# Designing an antibody Fv against YuzD

The target is the putative disulfide oxidoreductase YuzD from Bacillus subtilis.

Target sequence: MMKPVMLSVYGAENVCASCVNMPTAKDTYEWLEAALKRKYPNQPFEMQYIDIHEPPDNEHAKELAEKIRNDEYFYPLVLVEDKIVGEGNPKLKDVYEEMEKHGYTENR

Starting Fv, numbered sequentially along each chain: VH: QVQLVQSGAEVKKPGASVKVSCKAFGYDFLDYFMHWVRQAPGQGLEWVGWIDLITDKKNYAQKFQGRVTMTRDTSISTAYMELSRLRSDDTAVYYCARSERSGFSFDIWGQGTMVTVSS VL: DIQMTQSPSSVSASVGDRVTIACRASESIRNYLNWYQQRPGKAPQLLIYAVDKLESGVPSRFSGSGSGTDFTLTINSLQPEDFATYYCQQGYSGPVTFGGGTKLEIK

The predicted pose of the binder on its target:
């Protein structure tokens, strides 16, 4: 069994009334989780949601959160391991391609 | 061969409901969002809402909140839009259009369904 | 809501002309700007996404430019089949919104 891949979604909670009709970063997290479970149903993976205003205590996450807050990256930011696969909402094909580089295969 | 095929034209009285279908061919239906966009005769394009076909989450433009319901049947790759309490200014061509989550560009559109509301 | 303002609302031009269509967003939409062509009686068709990327099968005489709030669709060497209405659309924030359209008529 291969080591589960970690996917990370960097975002912030959307509290503004004018943002109600766009998917939130948490919506993106849930969407990726559901999409990957459907695509790779017997191949576990891990996911984390990282609030860019309260990043976990590690230097890579703190650095990326700072860059997003400084508009160096578009929001949300999506990673497979350490590789950015989505600056903003990702294309599922790009996520699938990166997962498959880590040994995931459809219908296993 | 990627296409979206919509149900046929509808004529309705004020106060009725209409349900328009949109069947996807030639691609993985669940990999895309489905949007509904309408166009009144001689007018521009008006976004109605989206449905996330994987999670079944929906978002509707404020104007339609409470009157529109978007659903899907994943077993037949079909999305639906139901509009209730119809009035004459709902007369329009209703389009389904798919997008990737990234950027909401609508690369494939259905042919449109004319909904006419008249007494 | 982000308002998308197109200009002009209509334009008459001859085959071979260069036509530009402007689209302005009421606030920055970064590069989340798309262009559509709609021929009479047909569904809209995506021409350009992400400001300047041509959709597959779209002729190279179409181009897009701009950033932030100000965007332009350019048609170089207008052809008879380009006779249509053109819409810009933002996919950045709030409800998805379209410009009011620009009707291109051939003289």
């Amino acid at each position: 069994m291969m080591k589960p891949v970690m996917l990370s979604v960097y975002g912030a909670e959307n509290v503004c009334a004018s943002c109600v009709n766009m998917p939130t970063a948490k919506d993106t997290y849930e969407w990726l989780e559901a999409a990957l479970k459907r695509k790779y149903p017997n191949q576990p993976f891990e996911m984390q949601y990282i609030d860019i205003h309260e990043p976990p205590d590690n230097e890579h996450a703190k650095e990326l959160a700072e860059k997003i807050r400084n508009d160096e990256y578009f929001y949300p930011l999506v990673l497979v391991e350490d590789k950015i696969v989505g600056e903003g909402n990702p294309k599922l094909k790009d996520v699938y391609e990166e997962m498959e580089k880590h040994g995931y295969t459809e219908n296993r | 061969q990627v296409q979206l095929v919509q149900s046929g034209a509808e004529v309705k009285k004020p106060g009725a409901s209409v349900k328009v279908s949109c069947k996807a061919f030639g691609y993985d239906f669940l990999d895309y969002f489905m949007h509904w966009v309408r166009q009144a005769p001689g007018q521009g394009l008006e976004w109605v809402g989206w449905i996330d076909l994987i999670t079944d989450k929906k978002n509707y433009a404020q104007k339609f909140q409470g009157r529109v319901t978007m659903t899907r049947d994943t077993s037949i790759s079909t999305a639906y839009m139901e509009l209730s309490r119809l009035r004459s200014d709902d007369t329009a061509v209703y389009y389904c259009a798919r997008s990737e989550r990234s950027g909401f560009s609508f690369d494939i559109w259905g042919q449109g369904t004319m909904v006419t509301v008249s007494s | 809501d982000i308002q998308m303002t197109q200009s002009p609302s209509s334009v008459s031009a001859s085959v071979g002309d260069r036509v530009t269509i402007a689209c302005r967003a009421s606030e920055s939409i970064r590069n989340y700007l798309n262009w559509y062509q709609q021929r009479p009686g047909k569904a809209p068709q995506l021409l350009i996404y992400a400001v300047d990327k041509l959709e597959s099968g779209v002729p190279s005489r179409f181009s897009g430019s701009g950033s932030g709030t100000d965007f332009t669709l350019t048609i170089n060497s207008l052809q008879p089949e380009d006779f249509a209405t053109y819409y810009c659309q933002q996919g950045y924030s709030g409800p998805v919104t379209f410009g009011g359209g620009t009707k291109l008529e051939i003289k």

Every structure and binding effect described here is a computational prediction, not a measurement.

## Heavy-chain loops at the target's helices and Asn89

Should heavy D31E + S102K be adopted, the target is predicted to be held more tightly. In CDR-H1, heavy Glu31 gives up the salt bridge to target Arg38 but keeps its contacts with target Leu92 and Tyr96, now packing against the tyrosine as well as hydrogen-bonding to it. In CDR-H3, heavy Lys102 keeps serine's hold on target Asn89 and also reaches the backbone of Glu87. Both mutations enter the parent sequence, though this mutant cannot divide the credit between them.

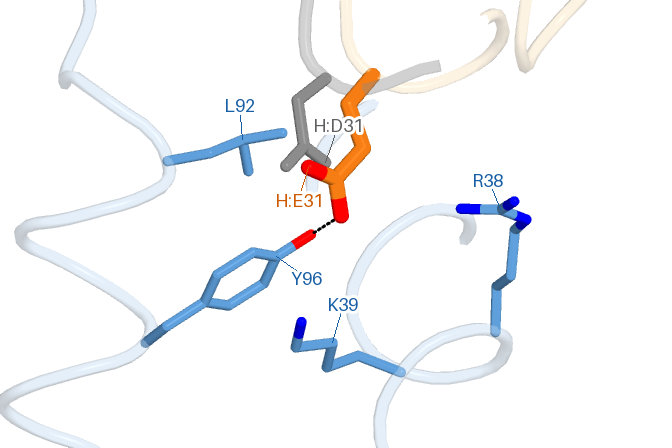
Heavy D31E beside target Arg38, Lys39, Leu92 and Tyr96, with the old side chain gray, the new one orange and target residues blue. In every panel, a dashed line is a polar contact in that particular model; some don't hold up in repeat predictions, and the text doesn't count them.

Consider heavy T55K, which tends to leave predicted binding alone. The CDR-H2 lysine still touches target Trp31 and adds Glu30, but heavy Lys57 loses its salt bridge to that glutamate, so the changes may cancel. The parent sequence keeps threonine.

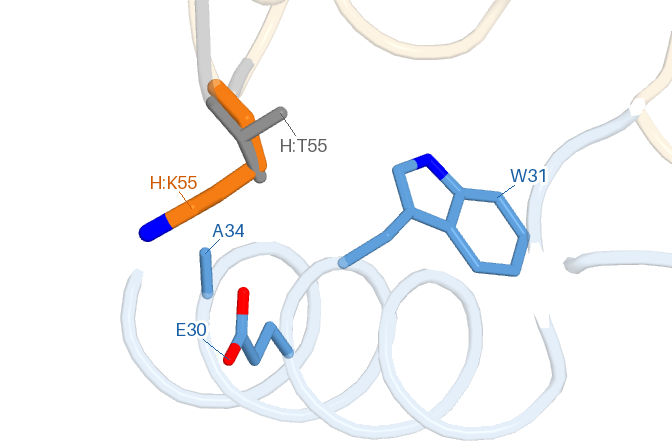
Heavy T55K with target Glu30, Trp31 and Ala34.

Heavy D52I: a slightly better binder, by prediction. Aspartate at this CDR-H2 position only grazes target Trp31, whereas isoleucine rests against it, plausibly because a nonpolar side chain suits the indole ring. Heavy Phe33 also meets that ring while heavy Ile54 and Thr55 leave it, an exchange that may limit the gain. The mutation is carried forward.

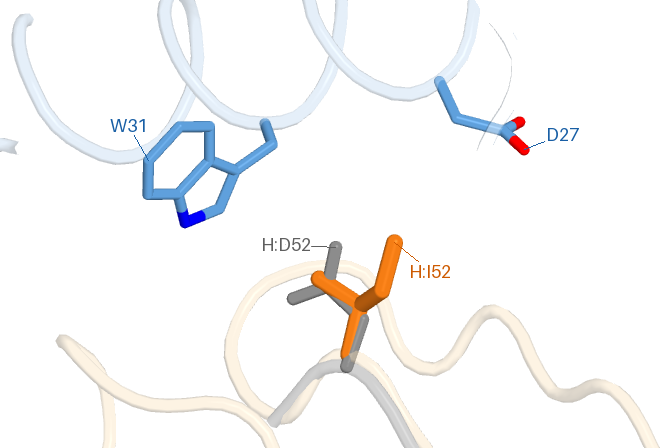
Heavy D52I with target Asp27 and Trp31.

## The CDR3 loops and the target loops they face

Should heavy F104M + light S93A be adopted, the target is expected to be held about as tightly. Heavy Met104 covers target Met22 and Pro23, as phenylalanine does. In CDR-L3, light Ala93 trades serine's hydrogen bonds with target Ser18 for simple packing. Neither mutation is kept.

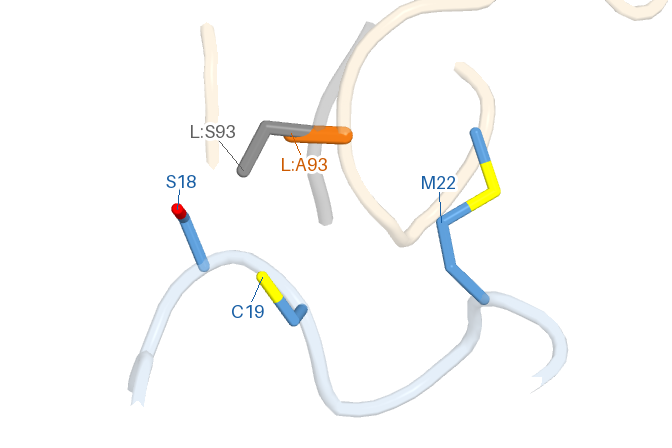
Light S93A with target Ser18, Cys19 and Met22.

Consider the reversion heavy K102S, which worsens computed binding. Serine still bonds to the backbone of target Asn89, but loses the Glu87 backbone bond and a contact with Lys91. Lysine's reach therefore seems useful in this parent sequence, and it stays.

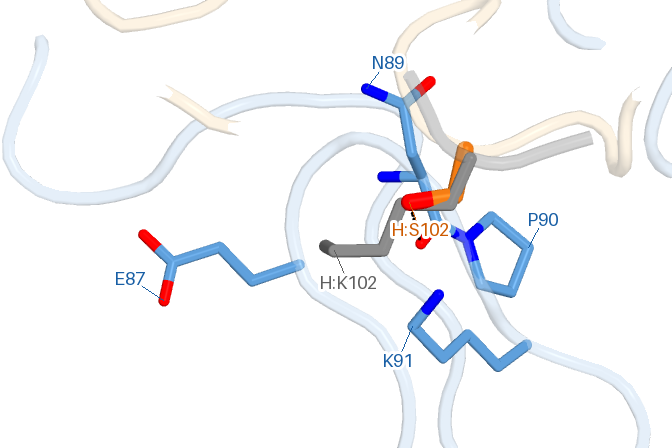
Heavy K102S with target Glu87, Asn89, Pro90 and Lys91.

Light V96I: no real change in modelled binding. This CDR-L3 valine only brushes target Met22, and the larger isoleucine finds no lasting contact, suggesting that the position contributes little. Valine remains.

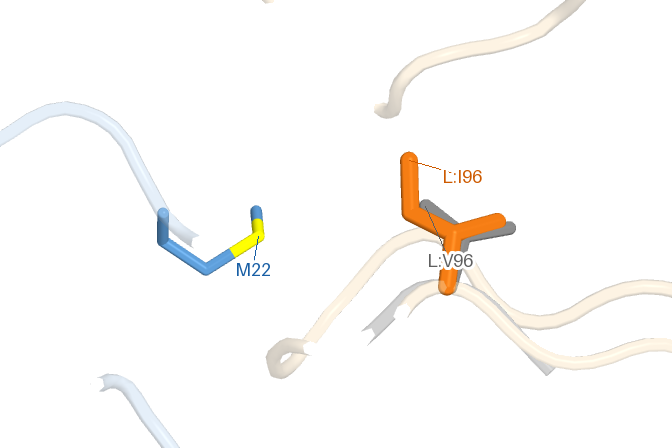
Light V96I with target Met22.

Should heavy R101M be adopted, the predicted hold on the target tightens. The CDR-H3 arginine lies among target Pro23, Trp31 and Asn89, with hydrogen bonds to Thr28, Asn89 and the Pro23 backbone. Methionine forgoes those bonds and packs against the same residues. This partly nonpolar site probably prefers a neutral side chain, since burying a charge is costly. The mutation joins the parent sequence, even though heavy Phe33 and Ile52 lose touch with target Trp31 and heavy Lys102 lets go of target Glu87.

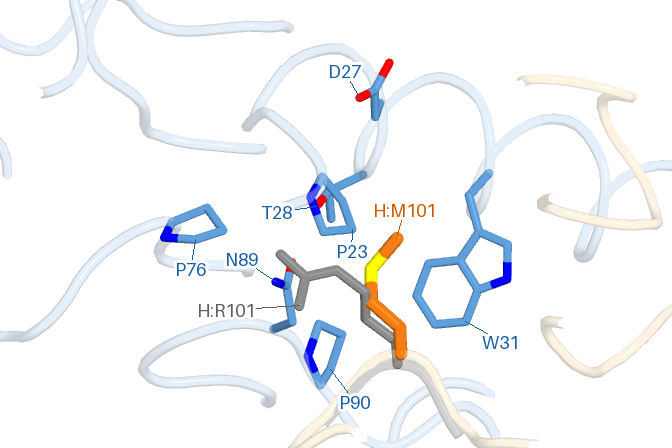
Heavy R101M among target residues including Pro23, Thr28, Trp31 and Asn89.

## CDR-H1 and CDR-H2 around target Arg38 and Asn21

Consider heavy D28Q, which tends to weaken predicted binding slightly. The CDR-H1 salt bridge with target Arg38 becomes a hydrogen bond from a neutral amide, and the missing charge attraction likely explains the small cost. Aspartate is retained.

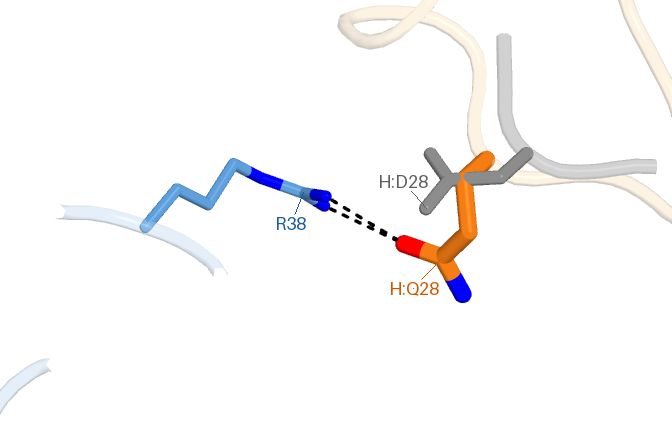
Heavy D28Q with target Arg38.

Heavy N59Y: a worse binder, as modelled. The CDR-H2 asparagine hydrogen-bonds to target Asn21 and the Val20 backbone. Tyrosine merely leans on both, and neighbouring heavy Tyr60 loses its backbone bond to target Asn21. A new bond from the tyrosine to target Asp27 apparently cannot replace the small amide's fit, so the mutation is dropped.

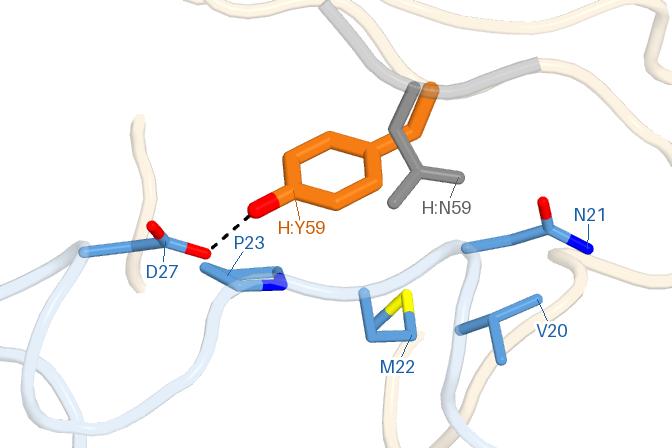
Heavy N59Y with target Val20, Asn21, Met22, Pro23 and Asp27.

Should heavy W50I be adopted, the target is expected to be held more weakly. Isoleucine preserves this CDR-H2 contact with target Pro23 but lacks the indole NH that bonds to the Asn21 backbone. Target Asn21 also loses its packing with heavy Trp47 and its hydrogen bond with heavy Asn59. Tryptophan appears to support this whole patch, and it stays.

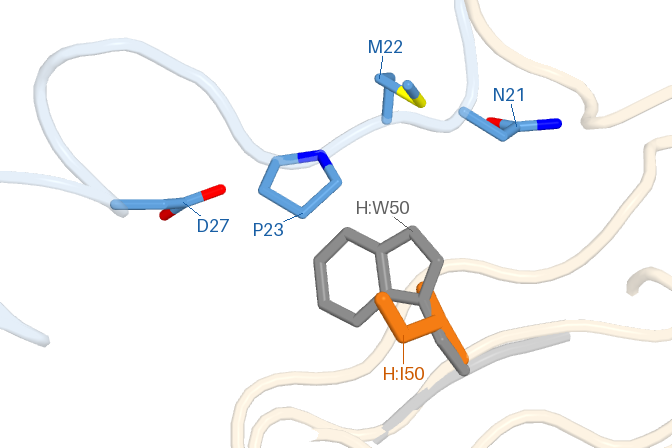
Heavy W50I with target Asn21, Met22, Pro23 and Asp27.

Consider heavy I54G, which slightly worsens computed binding. The CDR-H2 isoleucine lies along a target helix at Ala34, Ala35 and Arg38, which glycine hardly reaches, and the salt bridge from heavy Asp28 also breaks. Heavy Ile52 and Thr55 regain target Trp31, perhaps softening the loss. The parent sequence is unchanged.

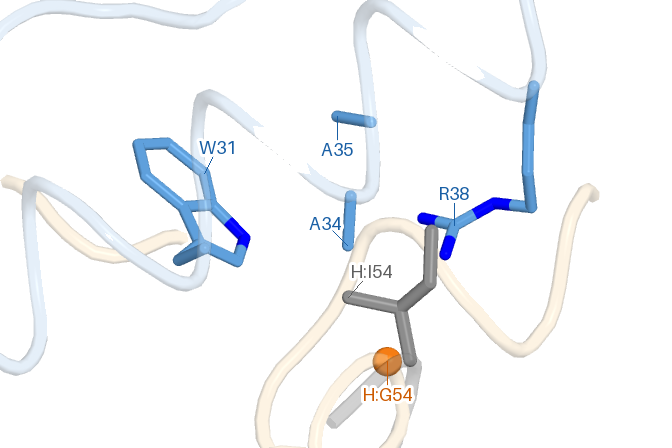
Heavy I54G with target Trp31, Ala34, Ala35 and Arg38.

Heavy L30W: about the same predicted binding. Either side chain at this CDR-H1 position sits against target Arg38, and the larger ring finds no additional partner. Leucine is kept.

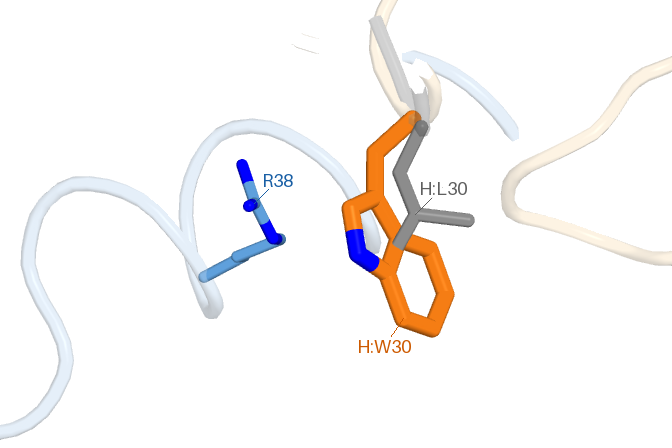
Heavy L30W with target Arg38.

## The target's Asn89 loop and the flank of CDR-H2

Should heavy K102S be adopted now, with heavy Met101 in place, the target is predicted to be held about equally tightly. Serine keeps the bond to the target Asn89 backbone and sheds packing against Asn89 and Pro90. Lysine no longer bonds to target Glu87 in this parent sequence, which may be why it matters less than before, although that bond returns in the heavy L30W mutant without a clear benefit. Lysine stays.

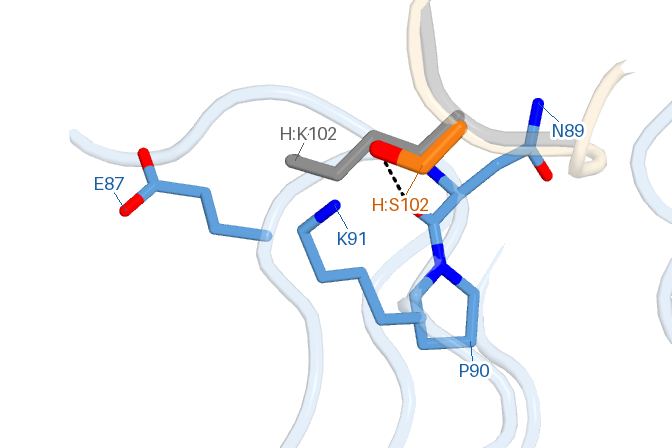
Heavy K102S beside target Glu87, Asn89, Pro90 and Lys91.

Consider heavy K58T, which leaves modelled binding much as it is. Neither residue at this CDR-H2 position makes a persistent contact with the target, and the mutation is not taken up.

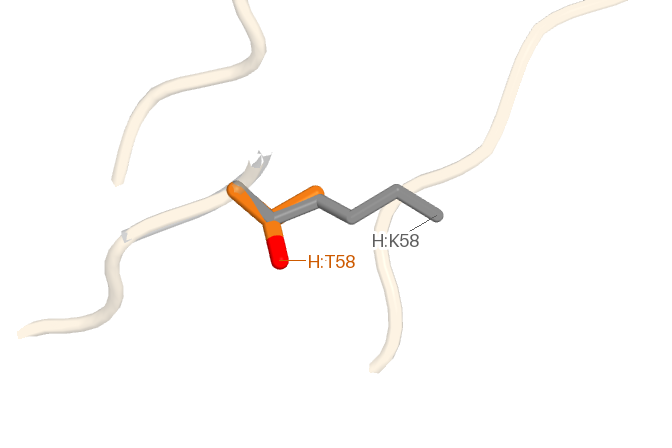
Heavy K58T, with no target residue near enough to draw.

## What YuzD wants from a binder

The best design carries heavy D31E + D52I + R101M + S102K. It is predicted to bind far better than the starting Fv, with a confidently modelled interface.

Final sequence: VH: QVQLVQSGAEVKKPGASVKVSCKAFGYDFLEYFMHWVRQAPGQGLEWVGWIILITDKKNYAQKFQGRVTMTRDTSISTAYMELSRLRSDDTAVYYCARSEMKGFSFDIWGQGTMVTVSS VL: DIQMTQSPSSVSASVGDRVTIACRASESIRNYLNWYQQRPGKAPQLLIYAVDKLESGVPSRFSGSGSGTDFTLTINSLQPEDFATYYCQQGYSGPVTFGGGTKLEIK

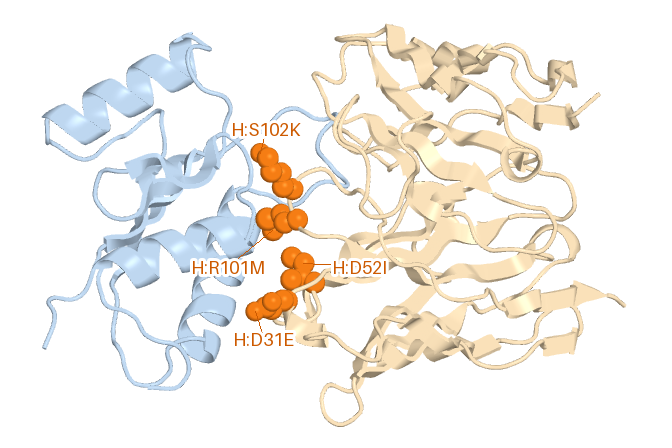
The final complex, with the target pale blue, the binder pale orange and side chains that differ from the start as orange spheres.

The predictions favor nonpolar side chains around target Trp31 and its helix. The clearest case is methionine over arginine at heavy 101, with smaller benefits from isoleucine at heavy 52 and 54. At the target's Asn21 loop they favor well-placed hydrogen bonds, from the indole of heavy Trp50 and the compact amide of heavy Asn59.

Target Arg38 mildly prefers a negative charge at heavy 28. Glutamate at heavy 31, facing target Leu92 and Tyr96, is favored together with lysine at heavy 102, but the glutamate is never tested alone and the lysine's advantage fades once heavy Met101 is present.

The changes to avoid are those that disturb the bonds to target Asn21, strip the side chain from heavy 54 or neutralize heavy 28. The mutations tried at heavy 30, 55, 58 and 104 and light 93 and 96 offer no predicted gain.